The target is an SRPBCC family protein from Actinomycetes. The site lies mostly on its beta strands and the adjoining loops, a surface that mixes hydrophobic side chains with polar and charged ones.

Target sequence: MLKSRTVNRYECVIWRRTTASPHTLFAIVSDGSRWSEWAAPLIPYSAWETRGPADDGGVGAIRAVGTRRKPTREMTTIHEPDRRHGYTMLADGPIRDYQAQVTFDEVADGTEVTWRGRYETRWRVVGLAYWLVLRVVLGTLARKLMAAAEKSAG

Starting binder, a nanobody: EVQLVESGGGLVQAGGSLRLFCAASGFTISGYVTAWLRQAPGKRREWVAMIFSSGATAYADSVKDRFTISRDNAKNTVSLQMNSLKPEDTAIYFCAAFQVSRKSNELPEIHWGQGTQVTVSS

Modelled complex:
Amino acid sequence: MLKSRTVNRYECVIWRRTTASPHTLFAIVSDGSRWSEWAAPLIPYSAWETRGPADDGGVGAIRAVGTRRKPTREMTTIHEPDRRHGYTMLADGPIRDYQAQVTFDEVADGTEVTWRGRYETRWRVVGLAYWLVLRVVLGTLARKLMAAAEKSAG
Amino acid sequence: EVQLVESGGGLVQAGGSLRLFCAASGFTISGYVTAWLRQAPGKRREWVAMIFSSGATAYADSVKDRFTISRDNAKNTVSLQMNSLKPEDTAIYFCAAFQVSRKSNELPEIHWGQGTQVTVSS
């Protein structure tokens, strides 16, 4: 093998600032049962499949999100209260090893929100197409999360 | 050099038992959350059982009280004892290890095995 032959790696990073606190942002995003409340209409259905061993939505918790007919399962892989929530998709498909995290860094006037998604694919065209979709999806999720958090604080 | 390898799959009659093994190399499995997942033909991958670095365990409702996940730190393996097997347990079974991240905005490591086939005949 003379080159990396079947795996192309992609990363999308969304950075935003909000007046909402890290605590409020984390509480909303880490509740896998309520994504359909703040992320609608992008995510019309959400529910816990398991809340994990600590019954808190932490590492090992699995949420079902997406459409009611064919929800996607996501496992929490990072649970750092008020600082970082991370997850991975359990489905197999044309993209592999999708991992995401959202990080909340407190600043003088609120919170810097960084949402990062990373994945691999065998096909460059699929990788680029999914990157464009993911950029829109993560951007929309960040905006809706911040709106929900700002509304909850107010 | 970093690998998870599943073994122990095969053909078994309904009501029978199998034990699956997940052997890790290149990393210490006890520092990870390890899960067994399965995928039946035409179905989505679903989680089955998990064992956490603390030793705590969790099971999907469909396998609760029939399957037992355990970890052998000396052998760097996780196993899944499957009792009272049913035809609907037929699937490819995968193990996966999820790193617990504590220090950075870097994404944690996730390692997947290649899968082992379990077939339960009626």

Every structure and every effect on binding described here comes from computational prediction, not measurement. Residues are numbered sequentially along each chain, not by an antibody scheme.

At the start, the nanobody's framework meets target Thr50, Ile62, Pro71, Leu90 and Asp92, its CDR2 lies against Pro53 and Gly60, and its CDR3 stretches across the strands carrying Arg84, Thr88 and Gln99.

## Step 1: positions 56 and 105

With alanine 56 to isoleucine and asparagine 105 to tryptophan, the complex is predicted to be far looser than with the starting design. In CDR2, Ala56 only grazes target Pro53, while in CDR3, Asn105 makes a backbone hydrogen bond to target Gln101. The variant cannot be placed reliably on the target. The added bulk may not fit, but neither edit can be blamed alone. The starting nanobody remains the working design.

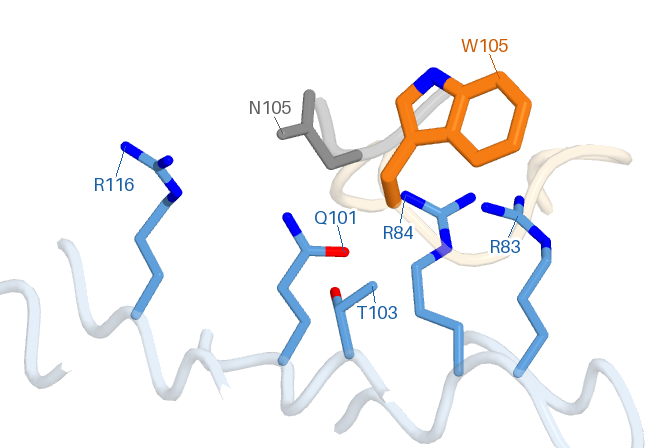
Asparagine 105 to tryptophan, overlaid on the earlier pose, with the old side chain gray, the new one orange, and target residues including Arg84, Gln101 and Arg116 blue. Throughout, dashed lines are the polar contacts of just the one model drawn; only those that persist from model to model count as bonds in the text.

## Step 2: positions 100 and 110

Valine 100 to serine with isoleucine 110 to leucine, both in CDR3, is a predicted gain for binding. Val100 has no steady partner, whereas Ser100 brushes target Ile78, Glu80 and Arg84. Leu110 rests on target Thr88 and Gln99, as isoleucine does.

The pose also shifts: framework Arg44 and Arg45 pick up target Arg73, binder Trp47 trades target Thr50 for Pro53, and binder Leu37 and Phe52 leave target Leu90 and Gly60. A small polar residue may suit the charged surroundings of position 100, but the edits' effects cannot be separated. Both enter the working design.

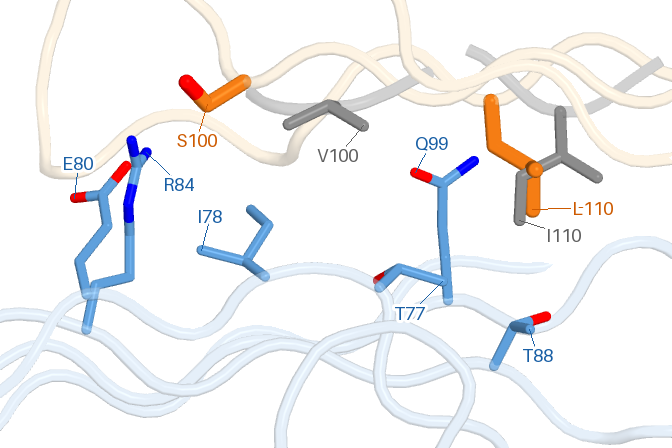
Valine 100 to serine and isoleucine 110 to leucine, with target Ile78, Glu80, Arg84, Thr88 and Gln99.

## Step 3: positions 107 and 108

For leucine 107 to tyrosine plus proline 108 to phenylalanine, the predicted direction of binding is downward. Leu107, in CDR3, lies against target Ala100, Gln101, Arg116 and Arg118. Tyrosine keeps only Arg118 and reaches Glu11. Phe108 retains proline's contact with target Ile78 but exchanges Gln101 for Gln99, and binder Ser104 loses a backbone hydrogen bond to Gln101. Adjacent rings may be more than this stretch can settle against the strands. Neither edit is kept.

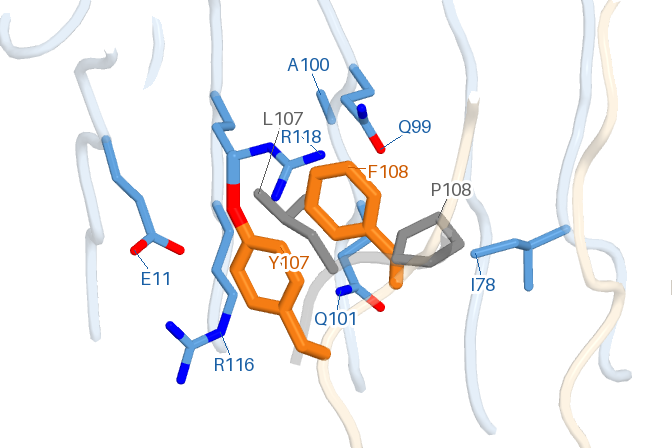
Leucine 107 to tyrosine and proline 108 to phenylalanine, with target Glu11, Ile78, Gln99, Gln101 and Arg118.

## Step 4: positions 50 and 58

The binder bearing methionine 50 to glutamine and alanine 58 to isoleucine is expected to form a much looser complex than the working design. These CDR2 residues sit against target Gly60 and Pro53, respectively, and after the edits no dependable pose emerges. A polar amide may be a poor substitute for methionine there, or branched isoleucine may crowd the proline. Both edits are dropped.

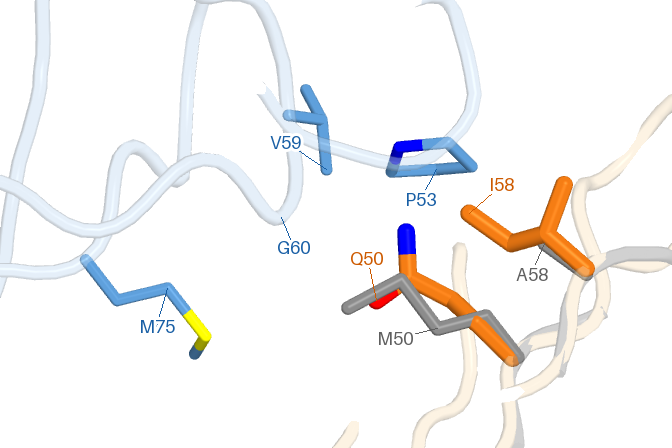
Methionine 50 to glutamine and alanine 58 to isoleucine, overlaid on the earlier pose, with target Pro53, Val59, Gly60 and Met75.

## Step 5: position 52

Phenylalanine 52 to tryptophan is a computed gain for binding. Phe52 leans on target Val59. The larger indole spreads over target Gly52, Pro53 and Gly60 and hydrogen-bonds to the Val59 backbone. Glycines leave the main chain accessible to a flat ring, and tryptophan has an NH donor that phenylalanine lacks, which plausibly explains the gain.

The pose shifts as well. Binder Leu37 regains target Leu90, while framework Arg44 and Arg45 leave target Arg73 and bond to the backbones of Lys70 and Leu90. Trp52 joins the working design.

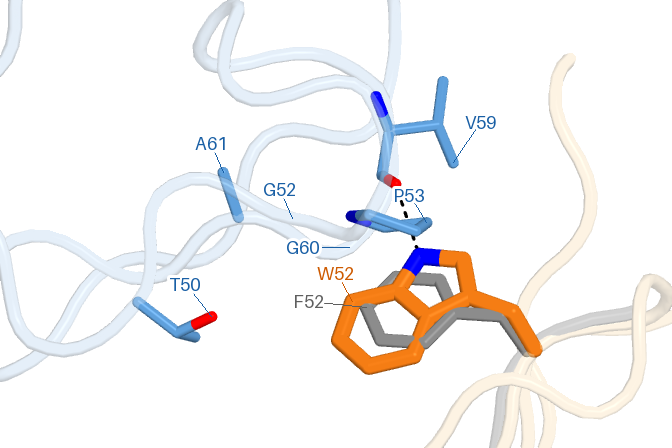
Phenylalanine 52 to tryptophan, the old binder overlaid on the new pose, with target Gly52, Pro53, Val59 and Gly60.

## Step 6: position 52

Tryptophan 52 to threonine sends predicted binding sharply downward. Threonine holds on to target Pro53 but gives up Gly52, Gly60 and the bond to Val59. Binder Met50 and Ala58 now touch Pro53 too, while the framework arginines lose their bonds to target Lys70 and Leu90, and Arg44 comes near the like-charged target Arg73. The indole therefore seems to help position the whole binder. Trp52 stays.

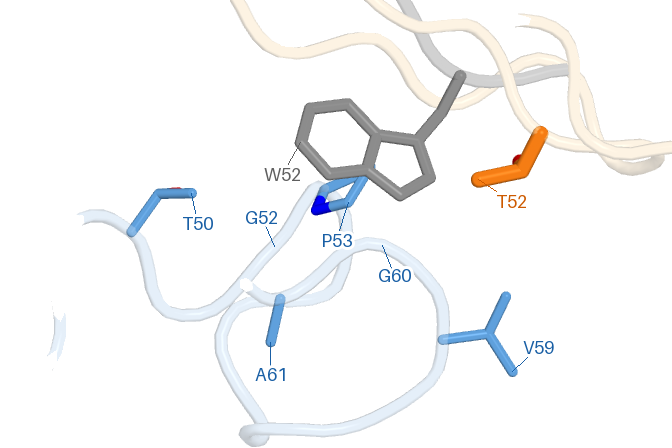
Tryptophan 52 to threonine, with target Gly52, Pro53, Val59 and Gly60.

## Step 7: position 104

With serine 104 to arginine, the modelled complex is about as tight as with the working design. Ser104, in CDR3, just skims target Arg83 and Arg84. Arg104 makes a backbone hydrogen bond to Arg84 and a salt bridge with target Asp105, while binder Leu110 loses target Gln99. The cost of desolvating and ordering a long side chain near other arginines may cancel the benefit. Serine is retained.

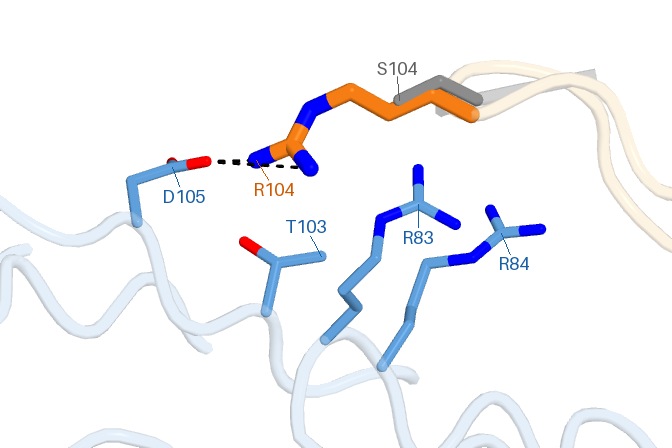
Serine 104 to arginine, with target Arg83, Arg84, Thr103 and Asp105.

## Step 8: position 107

Leucine 107 to phenylalanine is a predicted gain for binding. In the current pose, leucine touches target Gln99 and Arg118, and phenylalanine adds Ala100, Gln101 and Arg116. New backbone hydrogen bonds link binder Asn105 to target Arg116 and binder Pro108 to target Gln99. Glutamine and arginine offer aliphatic stems and planar ends for a ring to lie against, so in this pose phenylalanine may seat the loop more snugly. The edit is carried forward.

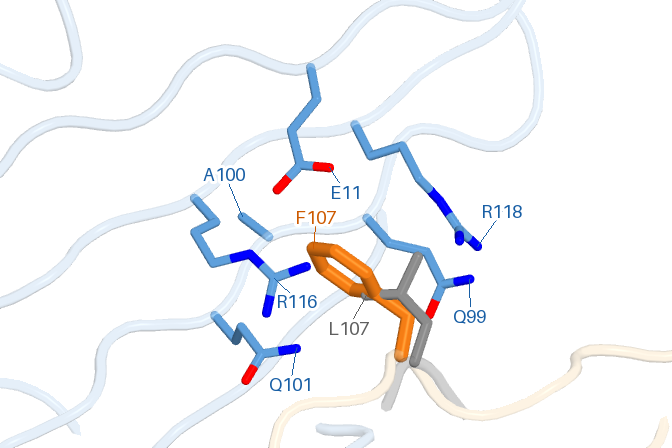
Leucine 107 to phenylalanine, with target Gln99, Ala100, Gln101, Arg116 and Arg118.

## Step 9: position 107

For phenylalanine 107 to methionine, computed binding moves downward. Methionine reaches the same target residues as the ring, but the backbone bonds gained in step 8 disappear, as does the bond from binder Arg44 to target Lys70. A flexible chain can apparently cover this patch without bracing its neighbours as well. The working design keeps Phe107.

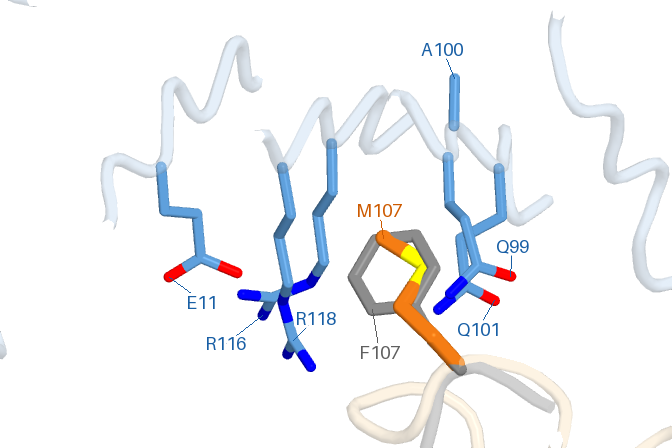
Phenylalanine 107 to methionine, with target Gln99, Ala100, Gln101, Arg116 and Arg118.

## Step 10: position 100

The complex carrying serine 100 to threonine is predicted to be essentially as tight as before. Ser100 by now rests against target Val59. Threonine touches it only lightly, and binder Phe98 loses target Thr77. The hydroxyl is preserved and the extra methyl seems to offer nothing, so serine stays.

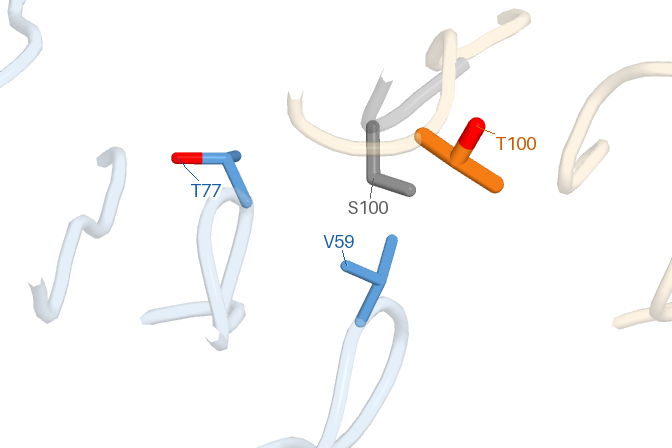
Serine 100 to threonine, with target Val59 and Thr77.

## Step 11: position 100

Serine 100 to tryptophan is a modelled loss for binding. Tryptophan keeps target Val59, adds Ile78 and Glu80, and hydrogen-bonds to Glu80, so its own contacts do not explain the result. Binder Leu110 does come off target Thr88, suggesting that accommodating a rigid, bulky ring disturbs CDR3 further along. The edit is not adopted.

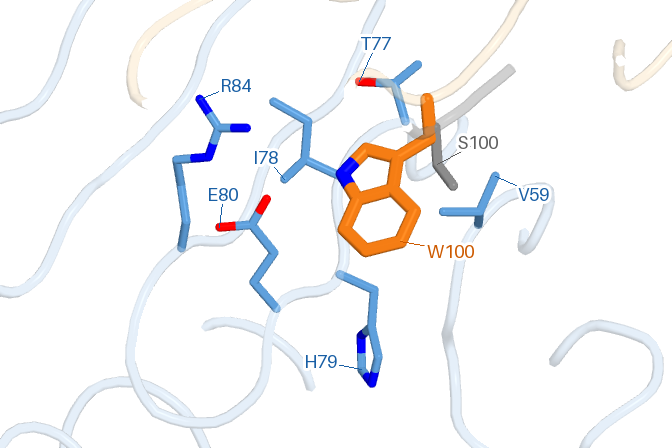
Serine 100 to tryptophan, with target Val59, Ile78 and Glu80.

## Step 12: position 100

Serine 100 to arginine moves predicted binding in neither direction. The contact with target Val59 becomes marginal, binder Phe98 loses target Val59 and Thr77, and binder Arg44 loses its bond to target Lys70. The contacts do not show why these losses cost so little, though flexible arginine may be easier to accommodate than tryptophan. Ser100 remains.

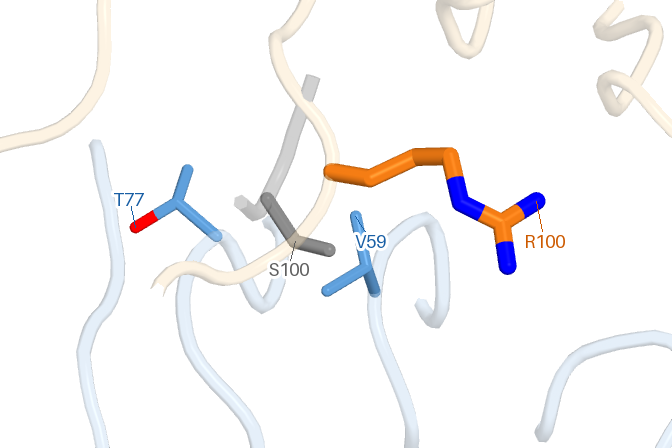
Serine 100 to arginine, with target Val59 and Thr77.

## Step 13: positions 108 and 110

With proline 108 to alanine and leucine 110 to arginine, the complex is predicted to be tighter than with the working design. Ala108 keeps proline's contact with target Thr77 and its backbone bond to Gln99, but releases Ile78. Arg110 lies along target Thr88 and Gln99 as leucine does, and adds hydrogen bonds to Thr88 and the Met89 backbone, plus a salt bridge with Asp97.

Elsewhere, binder Arg45 turns its contact with target Asp92 into a salt bridge, binder Glu106 gains a backbone bond to target Gln101, and binder Phe98 moves from target Val59 and Thr77 to Thr88. Arginine looks well suited, with a stem that replaces leucine and a tip that finds polar partners, but neither edit is tested alone. Both are carried forward.

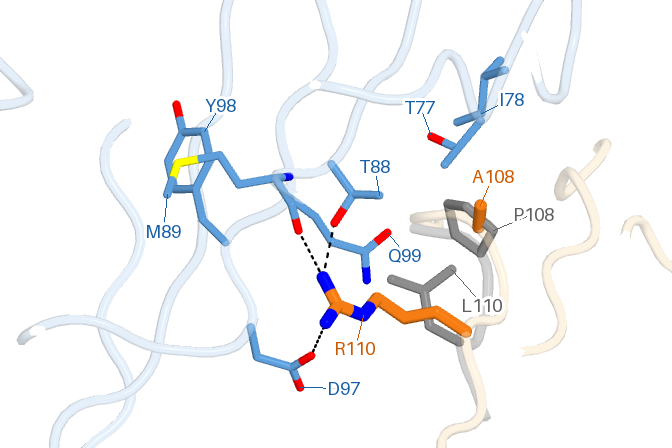
Proline 108 to alanine and leucine 110 to arginine, with target Thr77, Thr88, Met89, Asp97 and Gln99.

## Step 14: positions 102 and 106

Arginine 102 to serine with glutamate 106 to methionine is predicted to be binding-neutral. Arg102 has no stable contact, and serine only brushes target Glu80 and Arg84. Position 106 keeps its backbone hydrogen bonds to target Arg84 and Gln101, so it probably contributes through its main chain with either side chain. Neither CDR3 edit is kept.

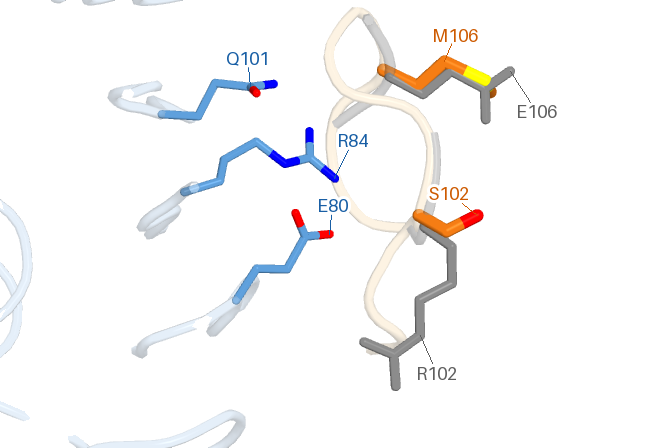
Arginine 102 to serine and glutamate 106 to methionine, with target Glu80, Arg84 and Gln101.

## Step 15: position 102

For arginine 102 to glycine, computed binding stays level. Neither residue engages the target consistently, and binder Phe98 loses target Thr88 without evident cost. Removing the entire side chain with so little effect suggests that it does little for the interface. The working design is unchanged.

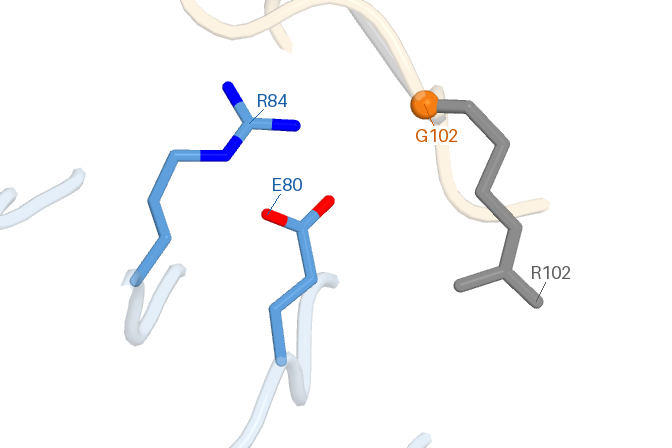
Arginine 102 to glycine, with target Glu80 and Arg84.

## Step 16: positions 102 and 107

The binder bearing arginine 102 to histidine and phenylalanine 107 to isoleucine is expected to bind about as tightly as the working design. Position 102 still has no steady partner, and Ile107 has none either, giving up the ring's whole patch around target Gln99 and Arg118. The contacts do not explain the tie. Because the pose is different, it is no evidence that isoleucine can do phenylalanine's job. Neither edit is adopted.

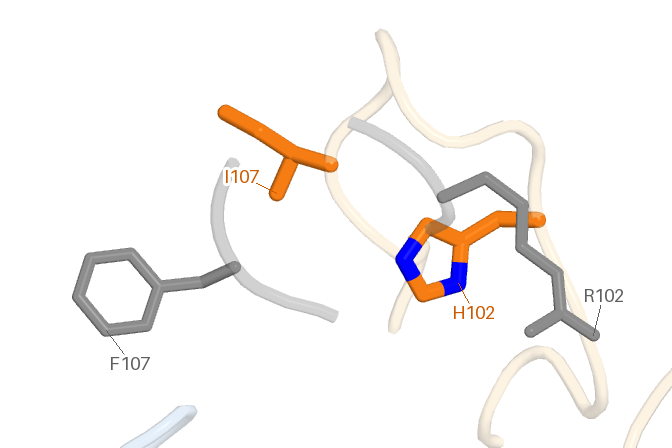
Arginine 102 to histidine and phenylalanine 107 to isoleucine, the old binder overlaid on the new pose, with no target residue near enough to draw.

## What the predictions favor

The best design overall is the one from step 13, predicted to bind far better than the start and with a confidently modelled interface. It carries phenylalanine 52 to tryptophan, valine 100 to serine, leucine 107 to phenylalanine, proline 108 to alanine and isoleucine 110 to arginine.

Final sequence: EVQLVESGGGLVQAGGSLRLFCAASGFTISGYVTAWLRQAPGKRREWVAMIWSSGATAYADSVKDRFTISRDNAKNTVSLQMNSLKPEDTAIYFCAAFQSSRKSNEFAERHWGQGTQVTVSS

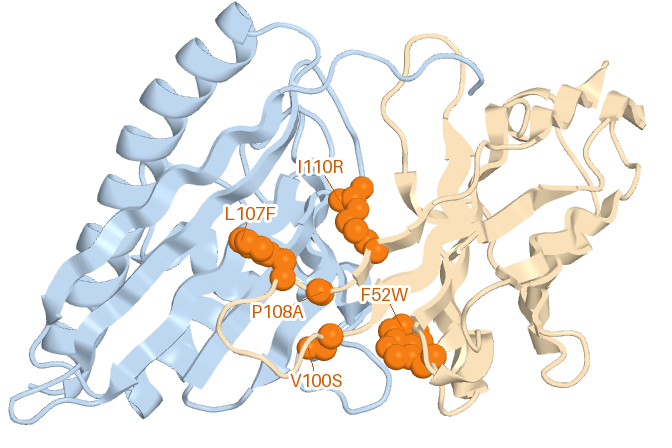
The whole final complex, with the target pale blue, the binder pale orange and the side chains that differ from the start as orange spheres.

The predictions favor a broad ring with a hydrogen-bond donor at binder position 52, against target Gly52, Pro53, Val59 and Gly60. In this pose they prefer phenylalanine at 107 over leucine or methionine, lying on the target's glutamines and arginines. They also favor arginine at 110, reaching target Asp97, in combination with alanine at 108.

Around these, binder Leu37, Trp47, Met50 and Phe98 supply hydrophobic cover for target Ile62, Met75 and Leu90, and framework Arg44 and Arg45 bond to the target's loops. Binder residues 103 to 106 and 108 make backbone hydrogen bonds to the strands, an arrangement that seems worth preserving. Serine is enough at 100, where it ends up bonded to the target Thr77 backbone, and positions 102, 104 and 106 tolerate the replacements tried without predicted benefit.

The predictions argue against shrinking 52 to threonine or putting tryptophan at 100. They also disfavor three combinations tested only as pairs: Ile56 with Trp105, Gln50 with Ile58, and Tyr107 with Phe108. Extra local contacts alone are not enough, and the favored edits come with new hydrogen bonds elsewhere in the interface.